Mutating an antibody Fv against quinol monooxygenase YgiN

The target is quinol monooxygenase YgiN from Fodinibius.

Target sequence: MKNSDLVIMTTAEAKPGKQKTVQQALRDVAKAARSQSGCIEYNVFRSAENPAVTVNFERWGSKEERDTFLASEDVKKFASAVSDGFVESPQPVSYEILEEA

Starting Fv, numbered sequentially along each chain: VH: QVQLVQSGAEVKKPGASVKVSCKASGYTDKYAQNNWVRQAPGQGLEWMGWIKPYNGNTNYAQKVQGRVTMTADTSTSTAYMDLRSLRSDDTAVYYCARRIRTEDEGGIYVWGQGTTVTVSS VL: DIVMTQTPLSLSVTPGQPASISCKSSQSLTVGDHPPFLYWYLQKPGQPPQLLIYKGSERFSGVPDRFSGSGSGTDFTLKISRVEAEDVGIYYCMQDFGGKVTFGQGTKVEIK

Structure prediction before any mutation:
């Protein structure tokens, strides 16, 4: 059963002058996430109206597998690369699947 | 219940390539991951890599990086492992193992019967 | 890559006696309070590996209760309370922590 899938969405806004650096770091960490066994999907979207704003969509097979990734060297590298580059700390929000095709 | 059936034994010369297939039946999770593991005669199990059939993402073991390509055809529920530039030390039984989820949020692996590949001059 | 080290590599057991196999990983297979990403397999001659234990201690369906797994972090143990003739084969621990999979070297169990 797939009810245990972890769905996370995170909205973030880059500081003025940090957009390129933050977005490259987001691409890099997305690639690293996709190399994890437990990562089902990891996509990064940029707002068409405000290019400083991004949304990450994540789907993981379990919380344990996402936690493994969060503790990884790739995530530490991401944190270093963004180095206070966000307007405020992005807050991941958990979702339950209501409907999917 | 998932079952994995692999292609038949192969005999190859050094320098050739081999492509082993693994067909899944008794359907399951479209997000399942297909692993390849080999075992040389008298040796232990050696993981070669995995593919996620639904998006084509792969992760290869360092020892075979550059010589292996894993692919999948979701319309036939079949995964493939292509190993190139074969050497005599590639002689092994090649297993596919599909990671599936249990109700208790664990992952388990269902194994195919194995495919013997012999590389001899 | 996470290195998995099994001891002993070979074990000769009188029928009905217990057996114990150790598996040590080069890094923790446990995150927080989550079950470990650790498996035990038995491979009988000419067969693919068959699952005994997952999540460090959970017996797979149909596996006799004489098999038990324990441990956390980097140290794991498989115990067979009373070895039977059908238990002969090579035992492997395996980890799938993160993105890559690795196996221990195997422990050959024989009846003497």
């Amino acid at each position: 059963m797939k009810n245990s899938d972890l769905v996370i969405m995170t909205t973030a806004e880059a500081k003025p002058g940090k957009q390129k650096t933050v977005q490259q770091a987001l691409r890099d960490v997305a690639k690293a996430a996709r190399s994890q066994s437990g990562c089902i999907e990891y996509n990064v979207f940029r707002s068409a109206e405000n290019p400083a704003v991004t949304v990450n969509f994540e789907r993981w097979g379990s919380k344990e597998e996402r936690d493994t990734f969060l503790a990884s060297e790739d995530v530490k590298k991401f944190a270093s690369a963004v180095s206070d580059g966000f307007v405020e700390s992005p807050q991941p929000v958990s979702y339950e699947i209501l409907e999917e095709a | 219940q998932v079952q994995l059936v692999q292609s038949g034994a192969e005999v190859k010369k050094p320098g050739a390539s081999v492509k082993v297939s693994c067909k899944a039946s008794g359907y399951t999770d479209k997000y399942a991951q297909n692993n390849w593991v080999r075992q040389a005669p008298g040796q232990g199990l050696e993981w070669m890599g995995w593919i996620k059939p639904y998006n084509g993402n792969t992760n290869y073991a360092q020892k075979v990086q550059g010589r292996v390509t894993m692919t999948a055809d979701t319309s036939t529920s079949t995964a493939y492992m292509d190993l190139r530039s074969l050497r005599s030390d590639d002689t092994a039984v090649y297993y596919c193992a599909r990671r599936i989820r249990t109700e208790d949020e664990g992952g388990i692996y269902v194994w195919g019967q194995g495919t013997t590949v012999t590389v001899s001059s | 890559d996470i290195v998995m080290t099994q001891t002993p590599l070979s074990l000769s057991v009188t029928p009905g006696q217990p057996a114990s196999i150790s598996c040590k990983s080069s890094q923790s297979l446990t995150v927080g309070d989550h079950p470990p990403f650790l498996y035990w397999y038995l491979q009988k001659p000419g067969q693919p590996p068959q699952l005994l234990i997952y999540k460090g201690s959970e017996r797979f369906s149909g596996v006799p209760d004489r098999f038990s797994g324990s441990g956390s972090g980097t140290d794991f143990t498989l115990k067979i309370s009373r070895v039977e003739a059908e238990d002969v084969g090579i035992y492997y621990c395996m980890q799938d922590f993160g993105g890559k999979v690795t196996f221990g070297q195997g422990t050959k169990v024989e009846i003497k």

All structures and binding effects described here are computed, not measured.

In the first trial, heavy Y54E + heavy N59D + light G98N seems to diminish predicted affinity sharply. All three original residues hydrogen bond to the target's backbone: heavy Y54 at I40, heavy N59 at S35 and light G98 at S37. The variant cannot be placed reliably on the target, and no single mutation can take the blame. The starting design stays.

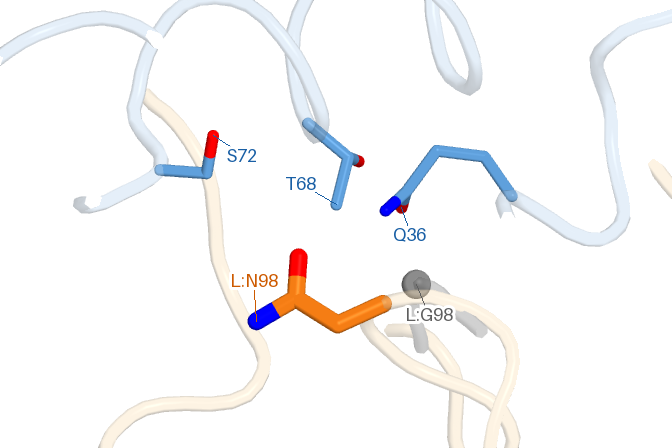
Light G98N, with the old residue in gray, the new side chain in orange and target Q36, T68 and S72 in blue. Each close-up shows one of several predicted models, with close polar atoms joined by dashes; some don't hold up in repeat predictions, and the text doesn't count them.

Predicted affinity after heavy Q33V stands above that of the starting design. Both side chains at this CDR-H1 position rest against target S37, and the compact, less flexible valine may fit there at lower cost. The gain comes even though heavy W50 and light G98 each lose a hydrogen bond to that serine. Heavy Q33V is carried forward.

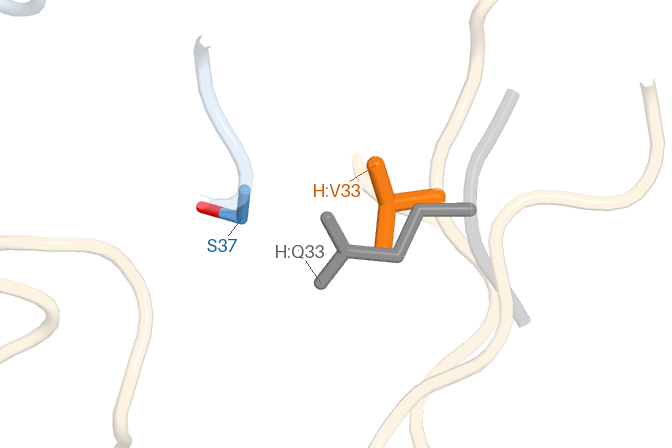
Heavy Q33V beside target S37.

Next comes heavy Y54K, which greatly diminishes modelled binding. In the best design so far, this CDR-H2 tyrosine lies against target I40 and hydrogen bonds to the backbone of target C39 and I40. Lysine makes no lasting contact, probably because a flexible, charged chain is a poor substitute for a broad ring. The tyrosine stays.

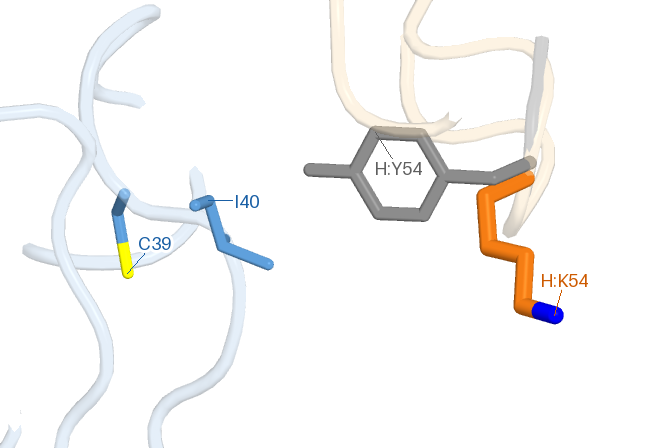
Heavy Y54K with target C39 and I40.

Modelling heavy Y54N suggests much poorer binding to the target. Asparagine is neutral and can form hydrogen bonds, yet this variant has no dependable bound structure. Taken with the lysine result, that points to the loss of the tyrosine's reach and packing at target I40 as the shared problem. The mutation is dropped.

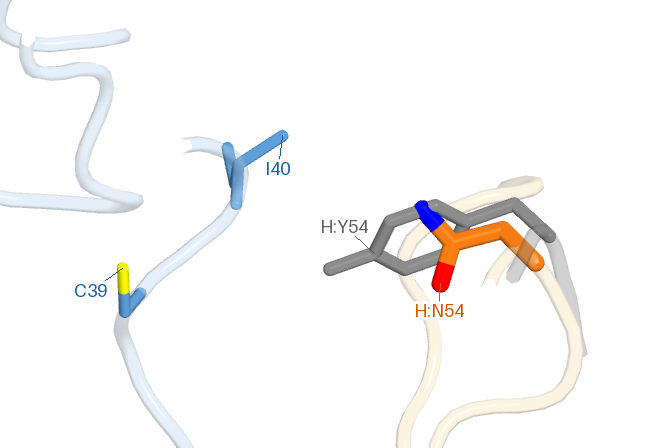
Heavy Y54N with target C39 and I40.

The likely effect of heavy R99S is that binding gets far weaker. This CDR-H3 arginine forms a salt bridge with target E65, which a short, neutral serine cannot replace. The antibody also shifts: heavy W50 and K52 lose packing around target S37, while heavy Y31 and N57 pick up target E41 and R34, respectively. The arginine appears to help position the whole Fv, and it is retained.

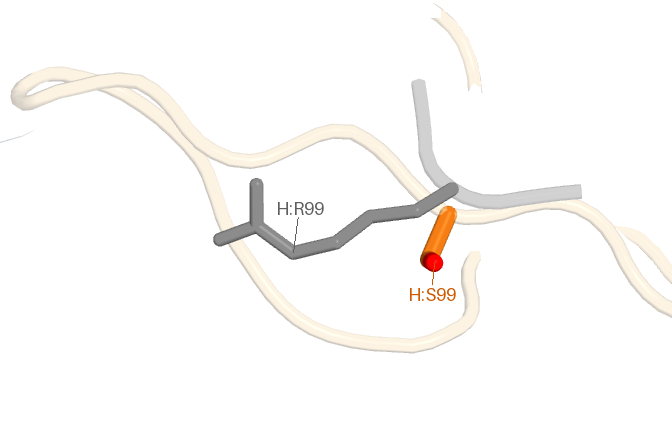
Heavy R99S, with the earlier binder laid onto the new pose.

Per the model, heavy A32P probably boosts affinity for the target. Neither residue at this CDR-H1 position holds a contact with the target, and heavy Y54 loses its hydrogen bonds to the backbone of target C39 and I40, so the contacts do not explain the gain. Proline restricts the backbone and may steady a useful loop shape. It joins heavy V33 in the best design so far.

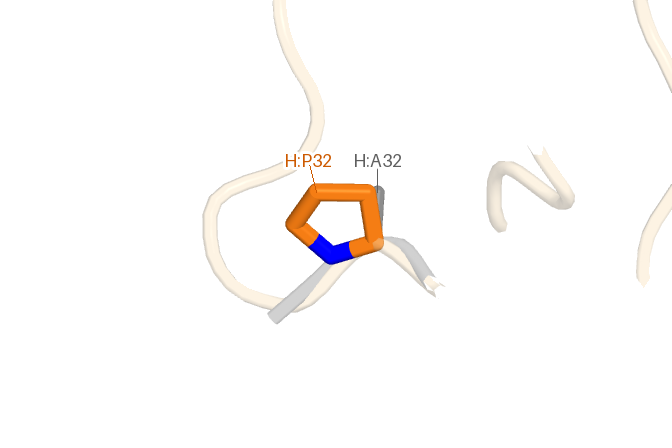
Heavy A32P in close-up.

Heavy W50T seems to cut predicted affinity severely. The CDR-H2 tryptophan spreads across target S35, Q36 and S37, whereas threonine keeps none of those contacts. The backbone of light G98 also loses its hydrogen bond to target S37. A small side chain probably cannot cover this stretch as the flat indole ring does, and the tryptophan stays.

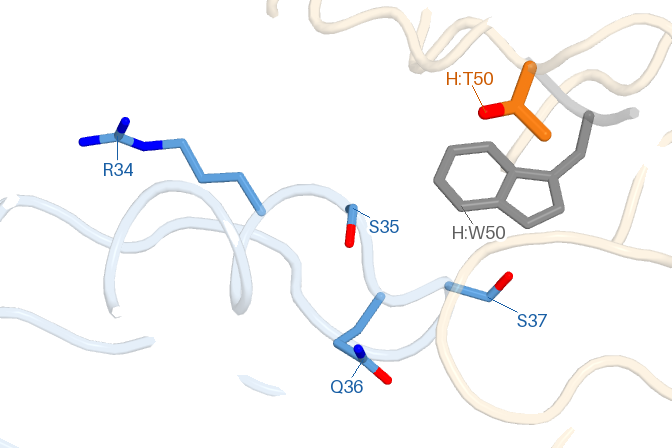
Heavy W50T with target R34, S35, Q36 and S37.

Computed affinity after heavy Y31Q falls below that of the best design so far. The CDR-H1 tyrosine touches target I40 and R59 and hydrogen bonds to the latter. Glutamine keeps only the isoleucine contact, suggesting that engaging the target's arginine is worth something. The mutation is set aside.

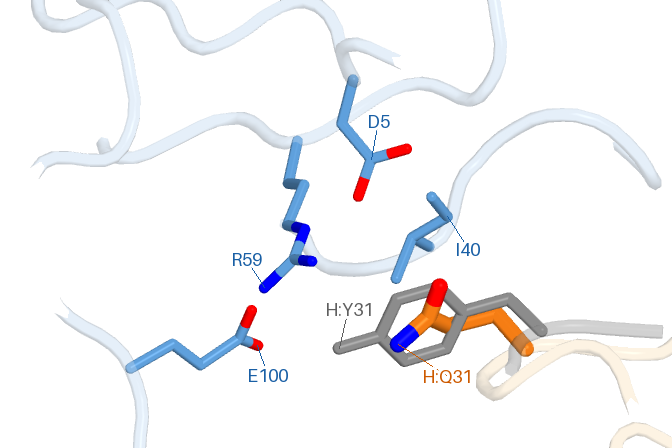
Heavy Y31Q with target D5, I40, R59 and E100.

The next trial examines heavy E105H, and predicted binding is essentially unaffected. This CDR-H3 glutamate sits near target E64, another negative charge. Histidine removes that pairing but finds no stable contact of its own. The repulsion may simply be mild, as it often is where water screens the charges. The mutation is not adopted.

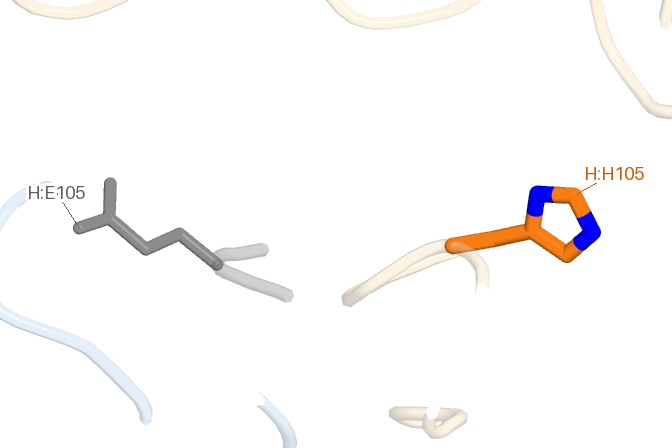
Heavy E105H, with the earlier binder laid onto the new pose.

The calculation for heavy V33D suggests far poorer binding. Valine sits against target S37, while the aspartate variant yields no trustworthy arrangement of the complex. Since both glutamine and valine are accommodated here, the likely trouble is the cost of stripping water from a charged group at the interface. Valine remains.

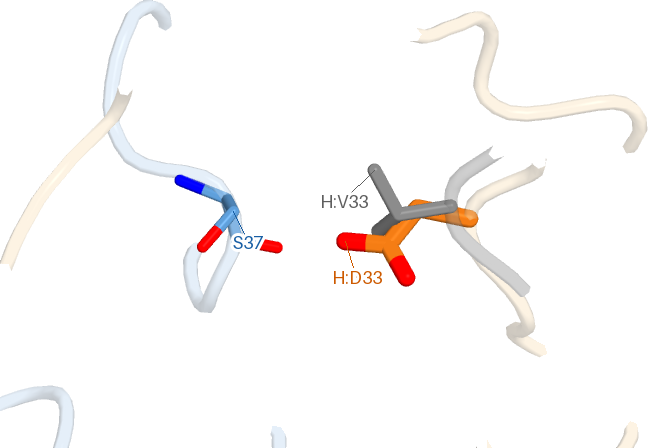
Heavy V33D beside target S37.

The expected effect of light F97M is that binding gets stronger. Both residues at this CDR-L3 position lean on target T68, but with methionine the neighbouring light G98 regains its backbone-to-backbone hydrogen bond with target S37. A flexible hydrophobic chain may let the loop settle better than a rigid ring does. Light F97M is carried forward.

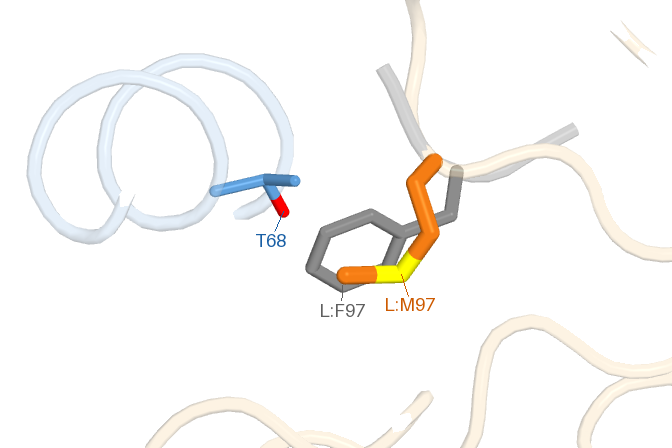
Light F97M beside target T68.

According to the model, heavy K30M probably does not alter affinity. Neither lysine nor methionine at this CDR-H1 position keeps a contact with the target in this comparison, which may be why removing the charge matters so little. The lysine is kept.

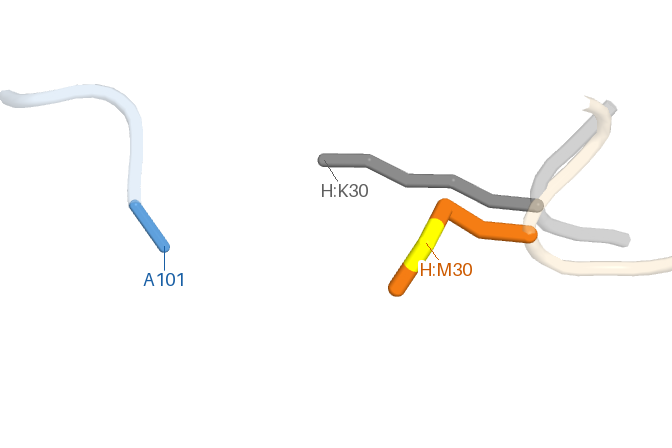
Heavy K30M near target A101.

Light M97L seems to leave predicted affinity intact. Methionine's packing against target T68 gives way to a hydrogen bond from the leucine's backbone to the same residue. The two non-aromatic hydrophobic residues appear to serve about equally well, and the best design so far keeps methionine.

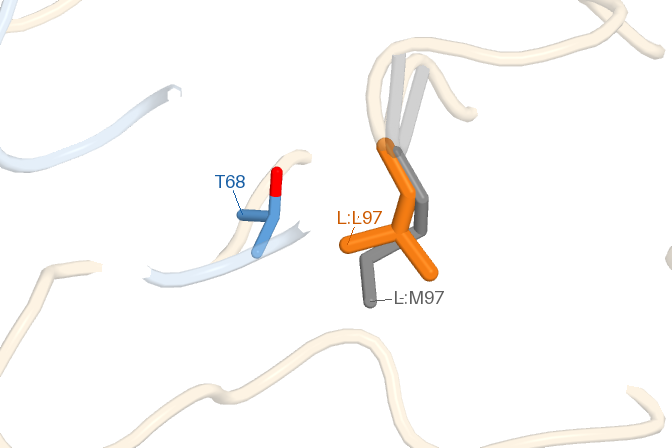
Light M97L beside target T68.

After heavy Y31L, modelled affinity stands below that of the best design so far. Leucine still meets target I40 but cannot make the tyrosine's hydrogen bond to target R59. This echoes the glutamine trial: touching the isoleucine alone seems insufficient, whether the side chain is polar or greasy. Tyrosine stays.

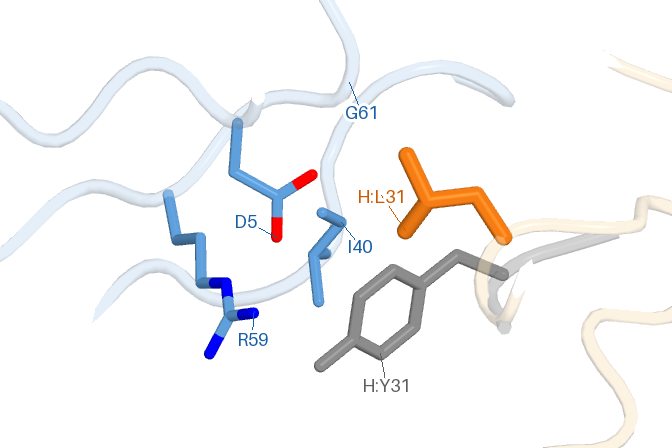
Heavy Y31L with target D5, I40, R59 and G61.

Here the trial is heavy W50S + heavy K52G + heavy T102L, and predicted binding is greatly diminished. Beforehand, heavy W50 covers target S35 to S37, and heavy K52 hydrogen bonds to the backbone of target R34, Q36 and C39. Heavy T102 in CDR-H3 only grazes target M1. The variant has no reliable placement and is discarded. Losing the tryptophan could be enough, judging by heavy W50T, so the cost of the other mutations is unknown.

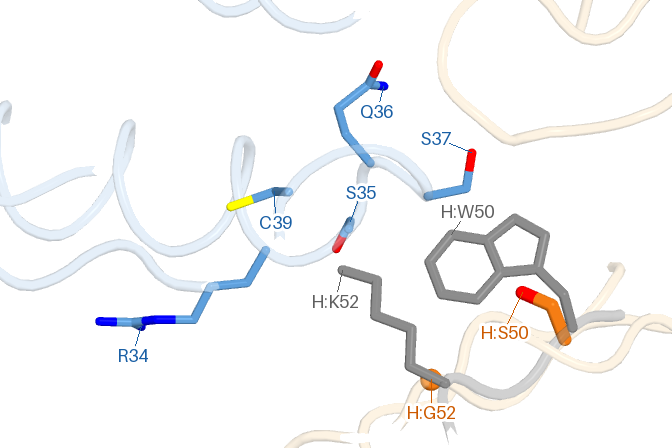
Heavy K52G + heavy W50S, laid onto the earlier design's pose, with target R34, S35, Q36, S37 and C39.

Modelling light G98F suggests poorer binding to the target. The CDR-L3 glycine uses its backbone to hydrogen bond with target S37. Phenylalanine gives that up and lies against target T68 and S72, while new hydrogen bonds link heavy Y31 to target E100 and light G99 to target Q36. These apparently do not make up for the close approach that glycine allows, and the mutation is dropped.

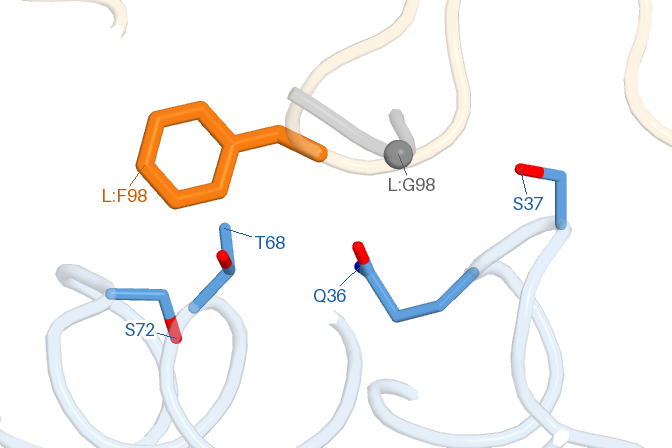
Light G98F with target Q36, S37, T68 and S72.

The predicted effect of heavy T102D + heavy G107V + light F37R is that binding gets stronger. In CDR-L1, light F37 merely rests on target E64, whereas arginine forms a salt bridge with it. In CDR-H3, heavy D102 loses the threonine's faint touch on target M1, heavy V107 newly brushes target E65, and heavy R99 gains packing against target S37. Pairing a positive charge with the target's acidic helix is a plausible explanation, but no variant isolates it. All three mutations are kept.

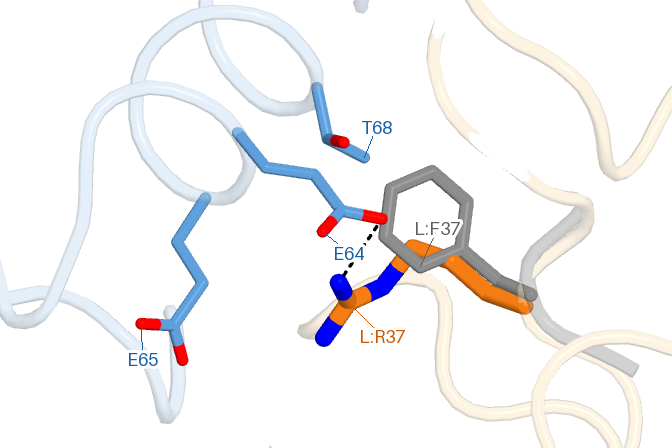
Light F37R with target E64, E65 and T68.

The best design overall carries heavy A32P + heavy Q33V + heavy T102D + heavy G107V + light F37R + light F97M. It is predicted to bind far better than the starting design, and its interface is modelled with confidence.

Final sequence: VH: QVQLVQSGAEVKKPGASVKVSCKASGYTDKYPVNNWVRQAPGQGLEWMGWIKPYNGNTNYAQKVQGRVTMTADTSTSTAYMDLRSLRSDDTAVYYCARRIRDEDEGVIYVWGQGTTVTVSS VL: DIVMTQTPLSLSVTPGQPASISCKSSQSLTVGDHPPRLYWYLQKPGQPPQLLIYKGSERFSGVPDRFSGSGSGTDFTLKISRVEAEDVGIYYCMQDMGGKVTFGQGTKVEIK

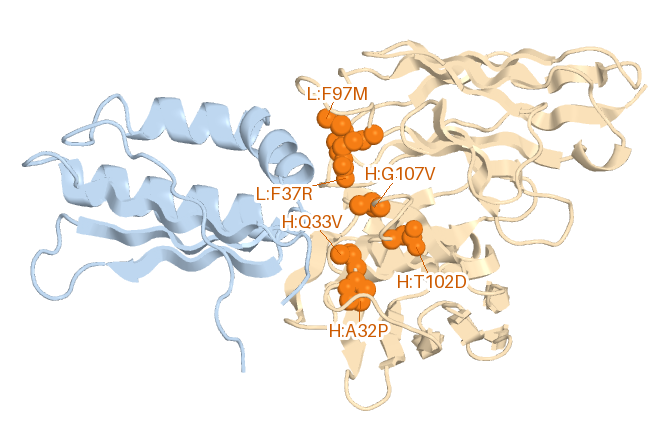
The final complex, with the target in pale blue, the antibody in pale orange and the side chains that differ from the start as orange spheres.

The predictions favor a binder that fits closely around target residues R34 to I40, centred on S37. That means a broad tryptophan at heavy 50, a compact, uncharged valine at heavy 33, and a glycine at light 98 whose backbone can reach the serine. Tyrosines are preferred at heavy 54 and 31, both against target I40, with heavy Y31 also bonding to target R59. Heavy K52 and N59 hydrogen bond to the target's backbone, though neither is tested alone. Proline at heavy 32 seems to help indirectly.

Along the target's acidic helix, the predictions favor positive charge: arginine at heavy 99 for target E65 and, less certainly, at light 37 for target E64. Methionine or leucine suits light 97 beside target T68, while heavy 30 and 105 appear indifferent to the replacements tried. The changes to avoid are replacing the aromatic rings at heavy 31, 50 or 54, removing heavy R99, putting an acid at heavy 33, and adding bulk at light 98.